Mutating a minibinder against an ADF-H domain-containing protein

The target was an ADF-H domain-containing protein from Sar, possibly just one domain of it.

Target sequence: MLGVQTVDDCVTTYNNMKLKHNHRYIIYSIKDNKTIEIEKQADKSKTYDDFLKELPEEEPRYAVVDVPYDTDDGRPQSKLVFFFWAPDTAKVKPKMVYASSKDILKKKLEGLAKEIQANDVSELAYDNVVTELKRK

Starting minibinder: NRRIRRLRREIERGRREARDHEVRRKFRNLVNDIRILAAYFEEVEEYYRGRGSREARREYREEQEDIEHLHHILQEVFEEARRLRRELEN

Computed backbone of the complex, before any changes:
Amino acid sequence: MLGVQTVDDCVTTYNNMKLKHNHRYIIYSIKDNKTIEIEKQADKSKTYDDFLKELPEEEPRYAVVDVPYDTDDGRPQSKLVFFFWAPDTAKVKPKMVYASSKDILKKKLEGLAKEIQANDVSELAYDNVVTELKRK
Amino acid sequence: NRRIRRLRREIERGRREARDHEVRRKFRNLVNDIRILAAYFEEVEEYYRGRGSREARREYREEQEDIEHLHHILQEVFEEARRLRRELEN
Repeated sequence: MLGVQTVDDCVTTYNNMKLKHNHRYIIYSIKDNKTIEIEKQADKSKTYDDFLKELPEEEPRYAVVDVPYDTDDGRPQSKLVFFFWAPDTAKVKPKMVYASSKDILKKKLEGLAKEIQANDVSELAYDNVVTELKRK
Repeated sequence: NRRIRRLRREIERGRREARDHEVRRKFRNLVNDIRILAAYFEEVEEYYRGRGSREARREYREEQEDIEHLHHILQEVFEEARRLRRELEN
């Protein structure tokens, strides 16, 4: 659309995450306003808080996170959540490029439970995210 | 511009009317997307207002290509908003 493309390993790595449960998170960035690439990836030794620490304060990113939580009756569960990190502190044109390119990546990632867009870190607080995952 | 403001109002109305949390979240995501697009159009308009230098006109032509792509993206946001609105009517 804007000519932004995904590198093949963006989807391949996500499919491994989904099928093999081998990642805590994948963080994507757009290079040169043209290419969506994996910037960082992490195995299950990393936590949700580790994911938050990897997000740049003033730049947008996409991510997929395997979010672990307990159901109301105490059973462990997890969901694959797509994040569009678009902080209020980021410059407008980078945010526009990410917003307009989001569907190029997201359409290739099957099996996502939720999409969360966040403008500040408080919206990404673990408790807030889990609350959203528990809603119908 | 007027199309963006109209679309924003339609999406916000859908968000207020939606009772299903998932539908409401989808409208919230669309509101955020529109906000970003509107901010970009305002920034471009304000930056180039009153500038007539050769360098500024060259920069503006380059932004025109991005603006044309954004009109396409805006159309996609509009189509999604219409789809979600039809879900509310059922």

All structures and binding effects described here were calculated, with no experimental measurement.

The first trial made the mutation Asn29Asp in the binder's first helix, where Asn29 lay against the target's Gln117. Predicted affinity was about the same as for the starting design, which remained the reference, the best design so far. Asp29 still met Gln117, suggesting that this contact tolerates a similarly shaped side chain with a negative charge.

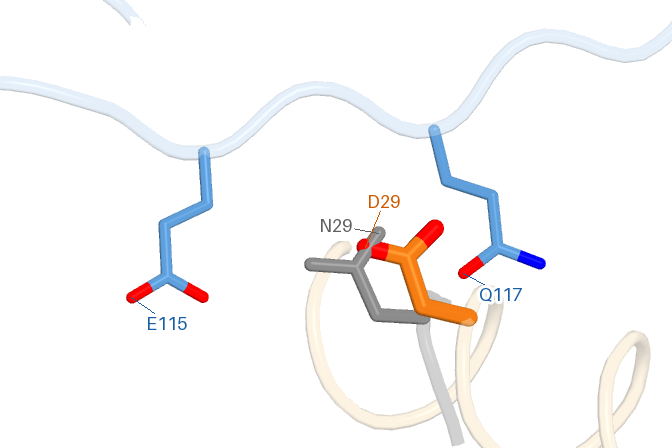
Asn29Asp near Glu115 and Gln117, with the old side chain in gray, the new one in orange and target residues in blue. In every panel, a dashed line is a polar contact in that particular model; the text counts only contacts that most of the models share.

Next came Asp20Asn with Asp33Asn. Asp20 only grazed the target's Lys136, while Asp33 formed a salt bridge with its Lys102 and a hydrogen bond with its Gln117. The modelled interaction got weaker, and the binder could not be placed reliably. Losing the charge that paired with Lys102 is a plausible cause, though the two mutations were not separated.

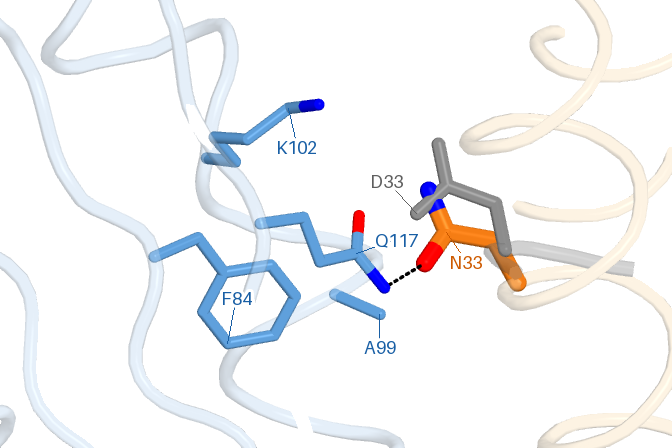
Asp33Asn beside the target's Phe84, Ala99, Lys102 and Gln117.

Arg35Lys changed a residue that just brushed the target's Asn119. Predicted binding hardly moved, and the reference stayed. Lys35 made no lasting contact, so this position probably contributed little.

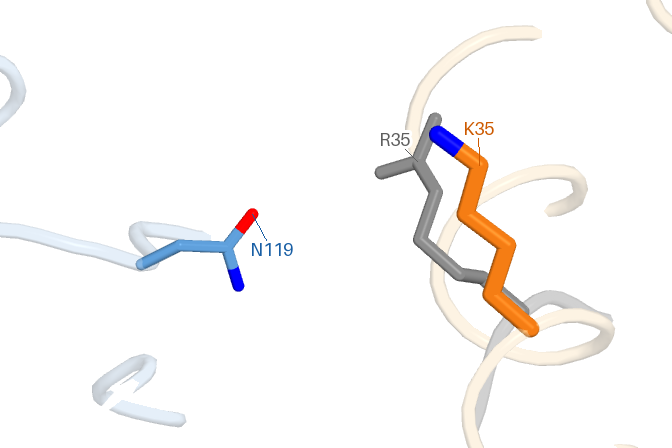
Arg35Lys near the target's Asn119.

Tyr40Met replaced a ring that rested on Val92, Lys93 and Met96 in a target helix. This variant was predicted to bind much more weakly, and its position on the target became uncertain. A narrow, flexible methionine probably could not cover the surface that the broad ring had covered.

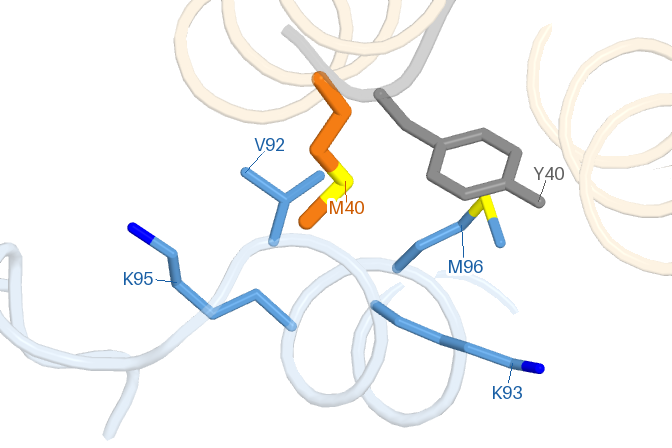
Tyr40Met with the target's Val92, Lys93, Lys95 and Met96.

The neighboring Ala39, which sat against the target's Val92, was the site of Ala39Trp. Predicted affinity was far lower, and no dependable binding arrangement emerged. Where a methyl group already reaches the target, there is probably no room for tryptophan.

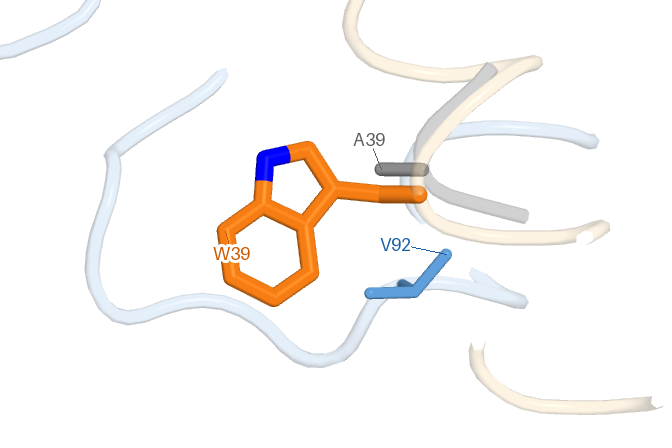
Ala39Trp next to the target's Val92.

Ile36Thr altered a side chain nestled among the target's Phe84, Lys95, Met96 and Ala99. The modelled interaction got much weaker, leaving the binder's placement unclear. Threonine is smaller and brings a hydroxyl into a largely nonpolar site, and both changes may have hurt.

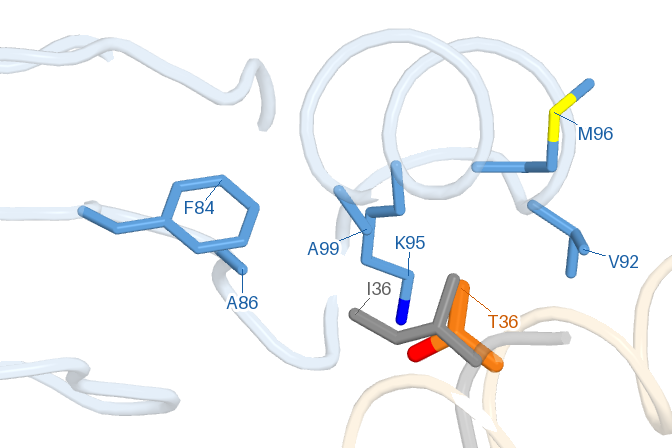
Ile36Thr among the target's Phe84, Ala86, Val92, Lys95, Met96 and Ala99.

Ile36Leu offered the same site a side chain of equal size and similar greasiness. Predicted affinity was again far lower, with no trustworthy model of the complex. Leucine branches one carbon farther from the backbone, so shape seems to matter here as well as hydrophobicity.

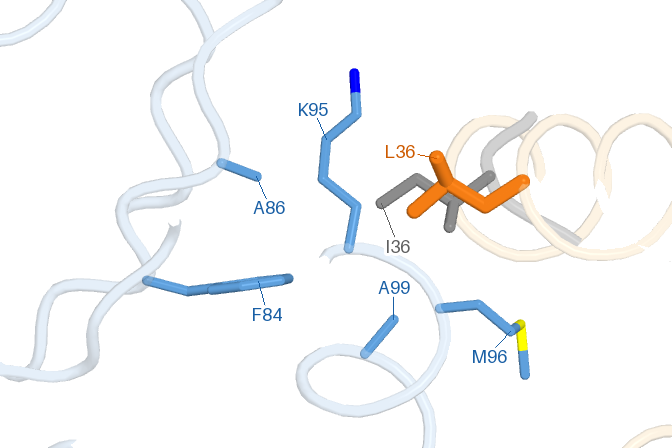
Ile36Leu among the target's Phe84, Ala86, Lys95, Met96 and Ala99.

The following trial combined Asn29Leu, at the contact with the target's Gln117, and Glu63Val, at a salt bridge from the binder's second helix to the target's Lys93. The pair was predicted to bind far more weakly and gave no reliable geometry. Both mutations put hydrocarbon opposite a polar partner, and either could have been responsible.

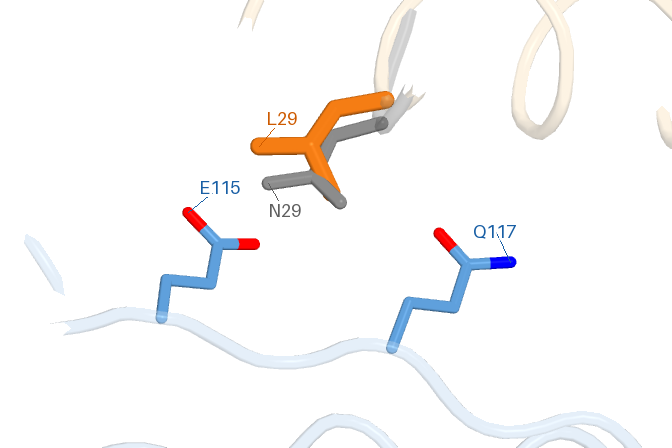
Asn29Leu near the target's Glu115 and Gln117.

Glu22Met changed the residue that formed a salt bridge with Lys114, on a target strand. The modelled interaction became much weaker, and where the binder sat was left in doubt. Methionine has similar reach but no charge, which suggests that the ion pair mattered.

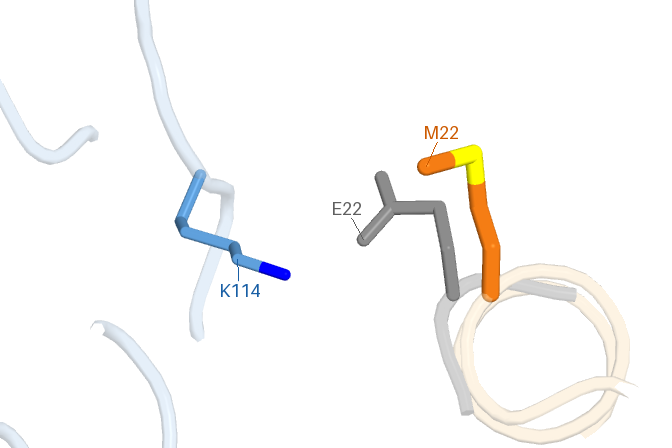
Glu22Met opposite the target's Lys114.

Ile36Val returned to the site formed by the target's Phe84, Lys95, Met96 and Ala99. Predicted affinity was lower, though by less than with threonine or leucine, and the binding geometry was again uncertain. Valine keeps isoleucine's branching and nonpolar character, perhaps softening the loss, but is one carbon short.

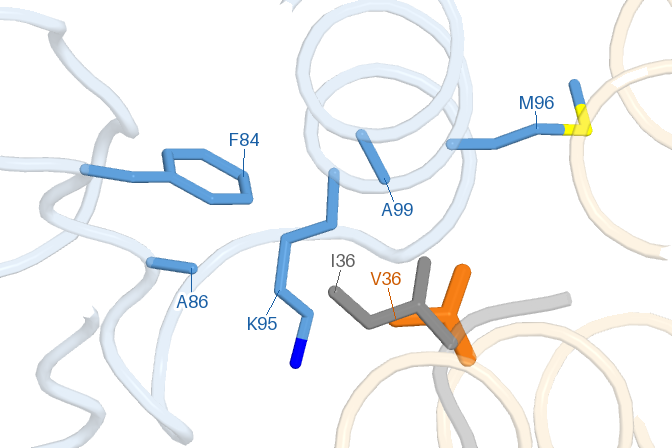
Ile36Val among the target's Phe84, Ala86, Lys95, Met96 and Ala99.

Asp66Phe and Ile73Val were tried together in the second helix, where Asp66 had a salt bridge to the target's Lys93 and Ile73 leaned on its Ser100. The design was predicted to bind more tightly and became the reference. Phe66 spread across the target's Met1, Lys93, Met96 and Val97, while Val73 kept the Ser100 contact. Added nonpolar burial may have outweighed the lost salt bridge, but neither mutation can be credited alone.

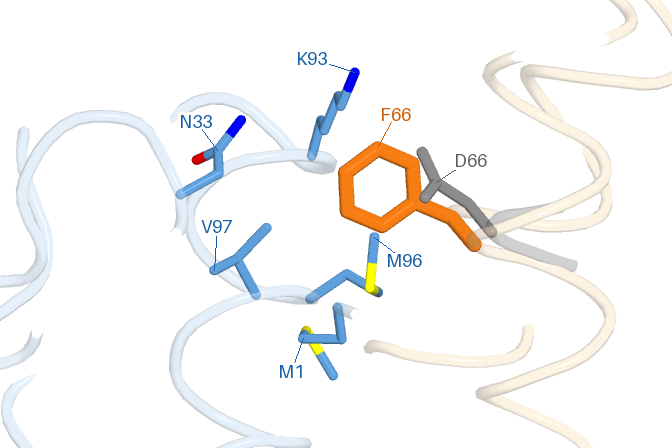
Asp66Phe with the target's Met1, Asn33, Lys93, Met96 and Val97.

Val77Phe, added to that design, enlarged a residue with no consistent target contact. The modelled interaction got much stronger, and the mutation was carried forward. Phe77 only skimmed the target's Ala99 and Ser100, too little to explain the gain. Elsewhere, binder Arg25 and Asn29 gained contacts with the target's Lys114 and Gln117, and the Glu63 salt bridge disappeared, so the binder may have settled differently.

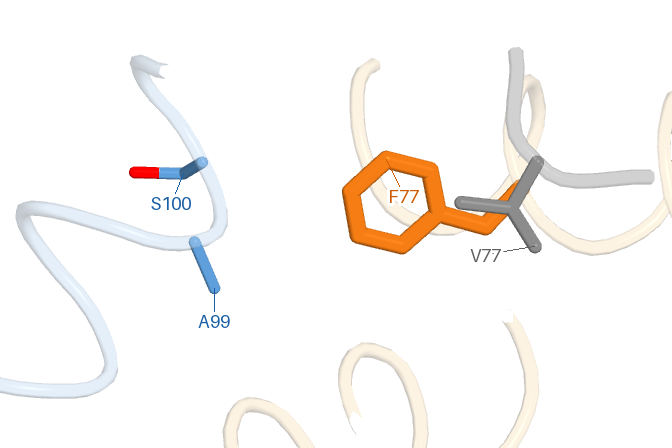
Val77Phe near the target's Ala99 and Ser100.

Phe66Glu put an acid back at position 66, where the ring now rested on the target's Met96. Predicted affinity was essentially unchanged, and the reference kept Phe66. Glu66 touched the target's Leu2 instead, and binder Tyr40 regained contact with the target's Val92. The ring thus seemed dispensable in this background, a reason for caution in crediting it with the earlier gain.

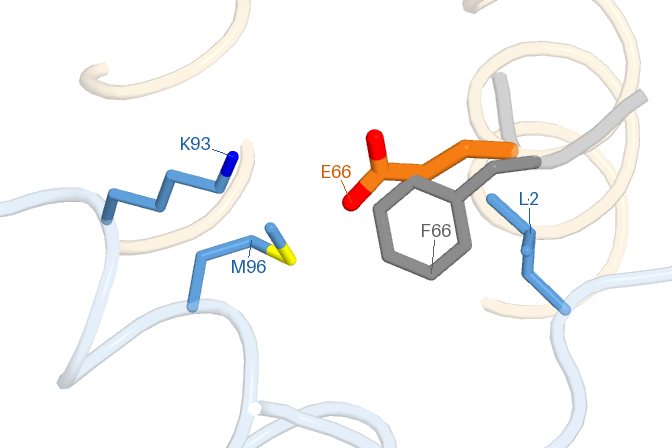
Phe66Glu with the target's Leu2, Lys93 and Met96.

Ala18Gly was paired with Tyr40Leu. Ala18 touched the target's Lys136, and Tyr40 covered its Lys93 and Met96. This design was predicted to bind much more weakly and could not be positioned with any certainty. Losing the ring fits the result with Tyr40Met, although glycine could also have loosened the first helix.

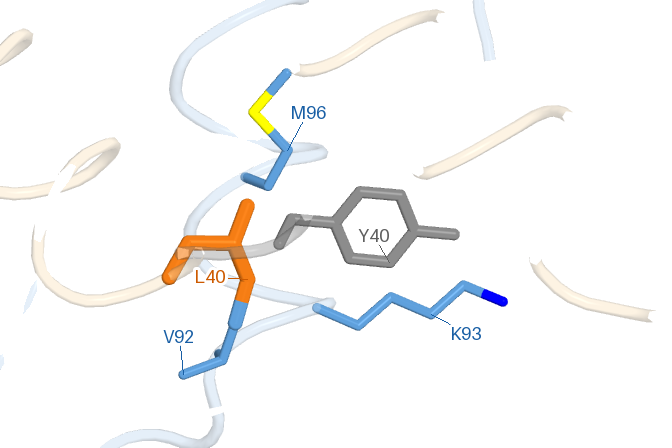
Tyr40Leu with the target's Val92, Lys93 and Met96.

Leu70Ala trimmed a second-helix residue that pressed against the target's Met96. Predicted affinity was higher, making this the new reference. Ala70 still reached Met96, binder Phe66 gained contacts with the target's Leu2 and Asn33, and the salt bridge from Glu63 to the target's Lys93 returned, though some contacts elsewhere were lost. The smaller side chain may have let the helix sit closer.

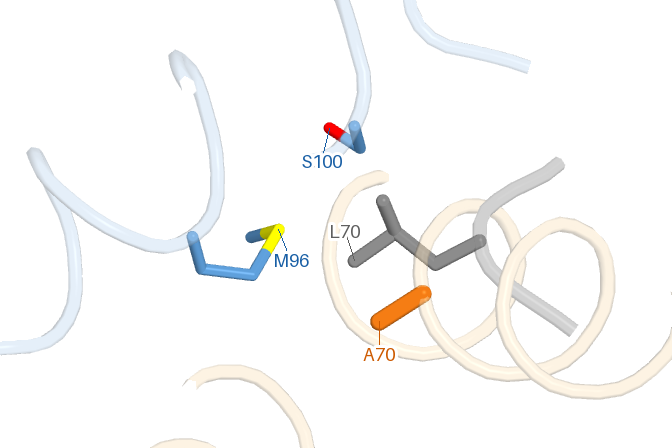
Leu70Ala beside the target's Met96 and Ser100.

Asn32Val came with Glu80Arg. Asn32 lightly touched the target's Gln117 and Asn119, and Glu80 had no regular partner on the target. The modelled interaction got weaker, so both were dropped. Val32 remained marginal, while Arg80 brought a positive charge near the target's Lys102. Binder Ile36 and Leu37 also lost contact with the target's Ala99 and Met96, respectively. Repulsion is a reasonable explanation, though the valine may have contributed.

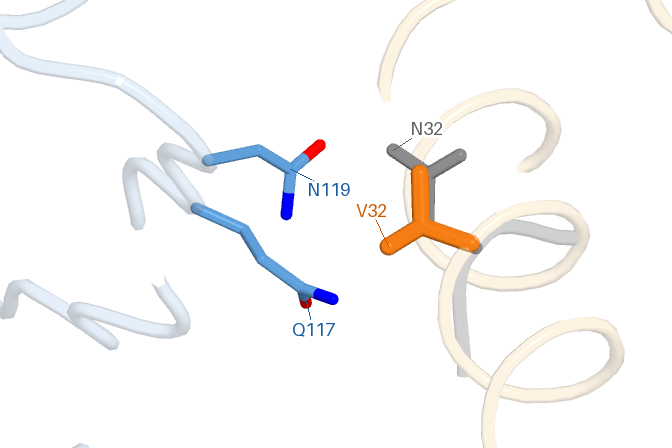
Asn32Val near the target's Gln117 and Asn119.

Another trial joined Arg15Tyr with Asp33Asn. Arg15 had no stable target contact, whereas Asp33 touched the target's Ala99, paired with its Lys102 and hydrogen-bonded to its Gln117. The variant was predicted to bind more weakly than the reference. Tyr15 found no steady partner, and Asn33 kept only the hydrogen bond. Binder His21 also lost its hydrogen bonds to the target's Glu132 and Arg135. Both trials containing Asp33Asn pointed toward a need for the charge, though neither isolated it.

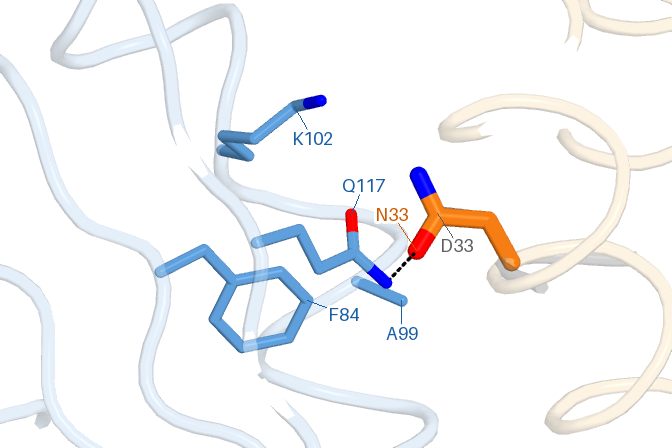
Asp33Asn beside the target's Phe84, Ala99, Lys102 and Gln117.

The best design overall carried Asp66Phe, Leu70Ala, Ile73Val and Val77Phe, all in the second helix. It was predicted to bind much more tightly than the starting design, with a confidently modelled interface.

Final minibinder: NRRIRRLRREIERGRREARDHEVRRKFRNLVNDIRILAAYFEEVEEYYRGRGSREARREYREEQEFIEHAHHVLQEFFEEARRLRRELEN

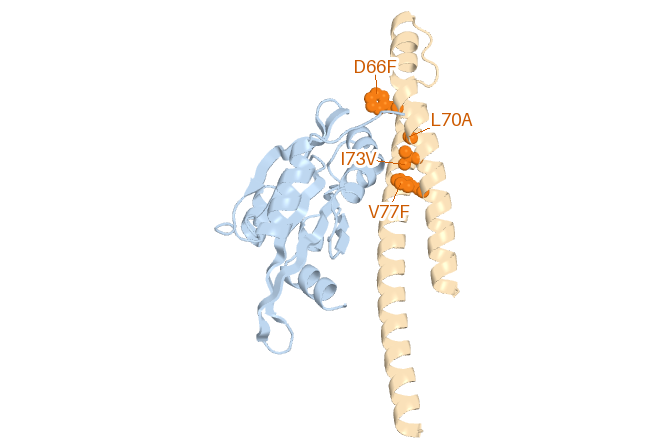
The final complex, with the target in pale blue, the binder in pale orange and side chains that differ from the start as orange spheres.

For this target, the predictions favor a closely fitted nonpolar patch against the helix running from Val92 to Ser100. On the binder's first helix, that means isoleucine at 36, a small residue at 39 and the tyrosine ring at 40. Around the patch, they favor acids facing the target's lysines, most clearly binder Glu22 opposite Lys114 and probably Asp33 opposite Lys102. On the second helix, they favor alanine at 70 against the target's Met96 and phenylalanine at 77 near its Ala99 and Ser100, while position 66 accepted either phenylalanine or glutamate.

The predictions argue against even conservative swaps at 36, bulk at 39, losing the ring at 40 and removing the charge at 22. More tentatively, they discourage neutralizing Asp33, making 29 and 63 both hydrophobic, and placing a positive charge near the target's Lys102.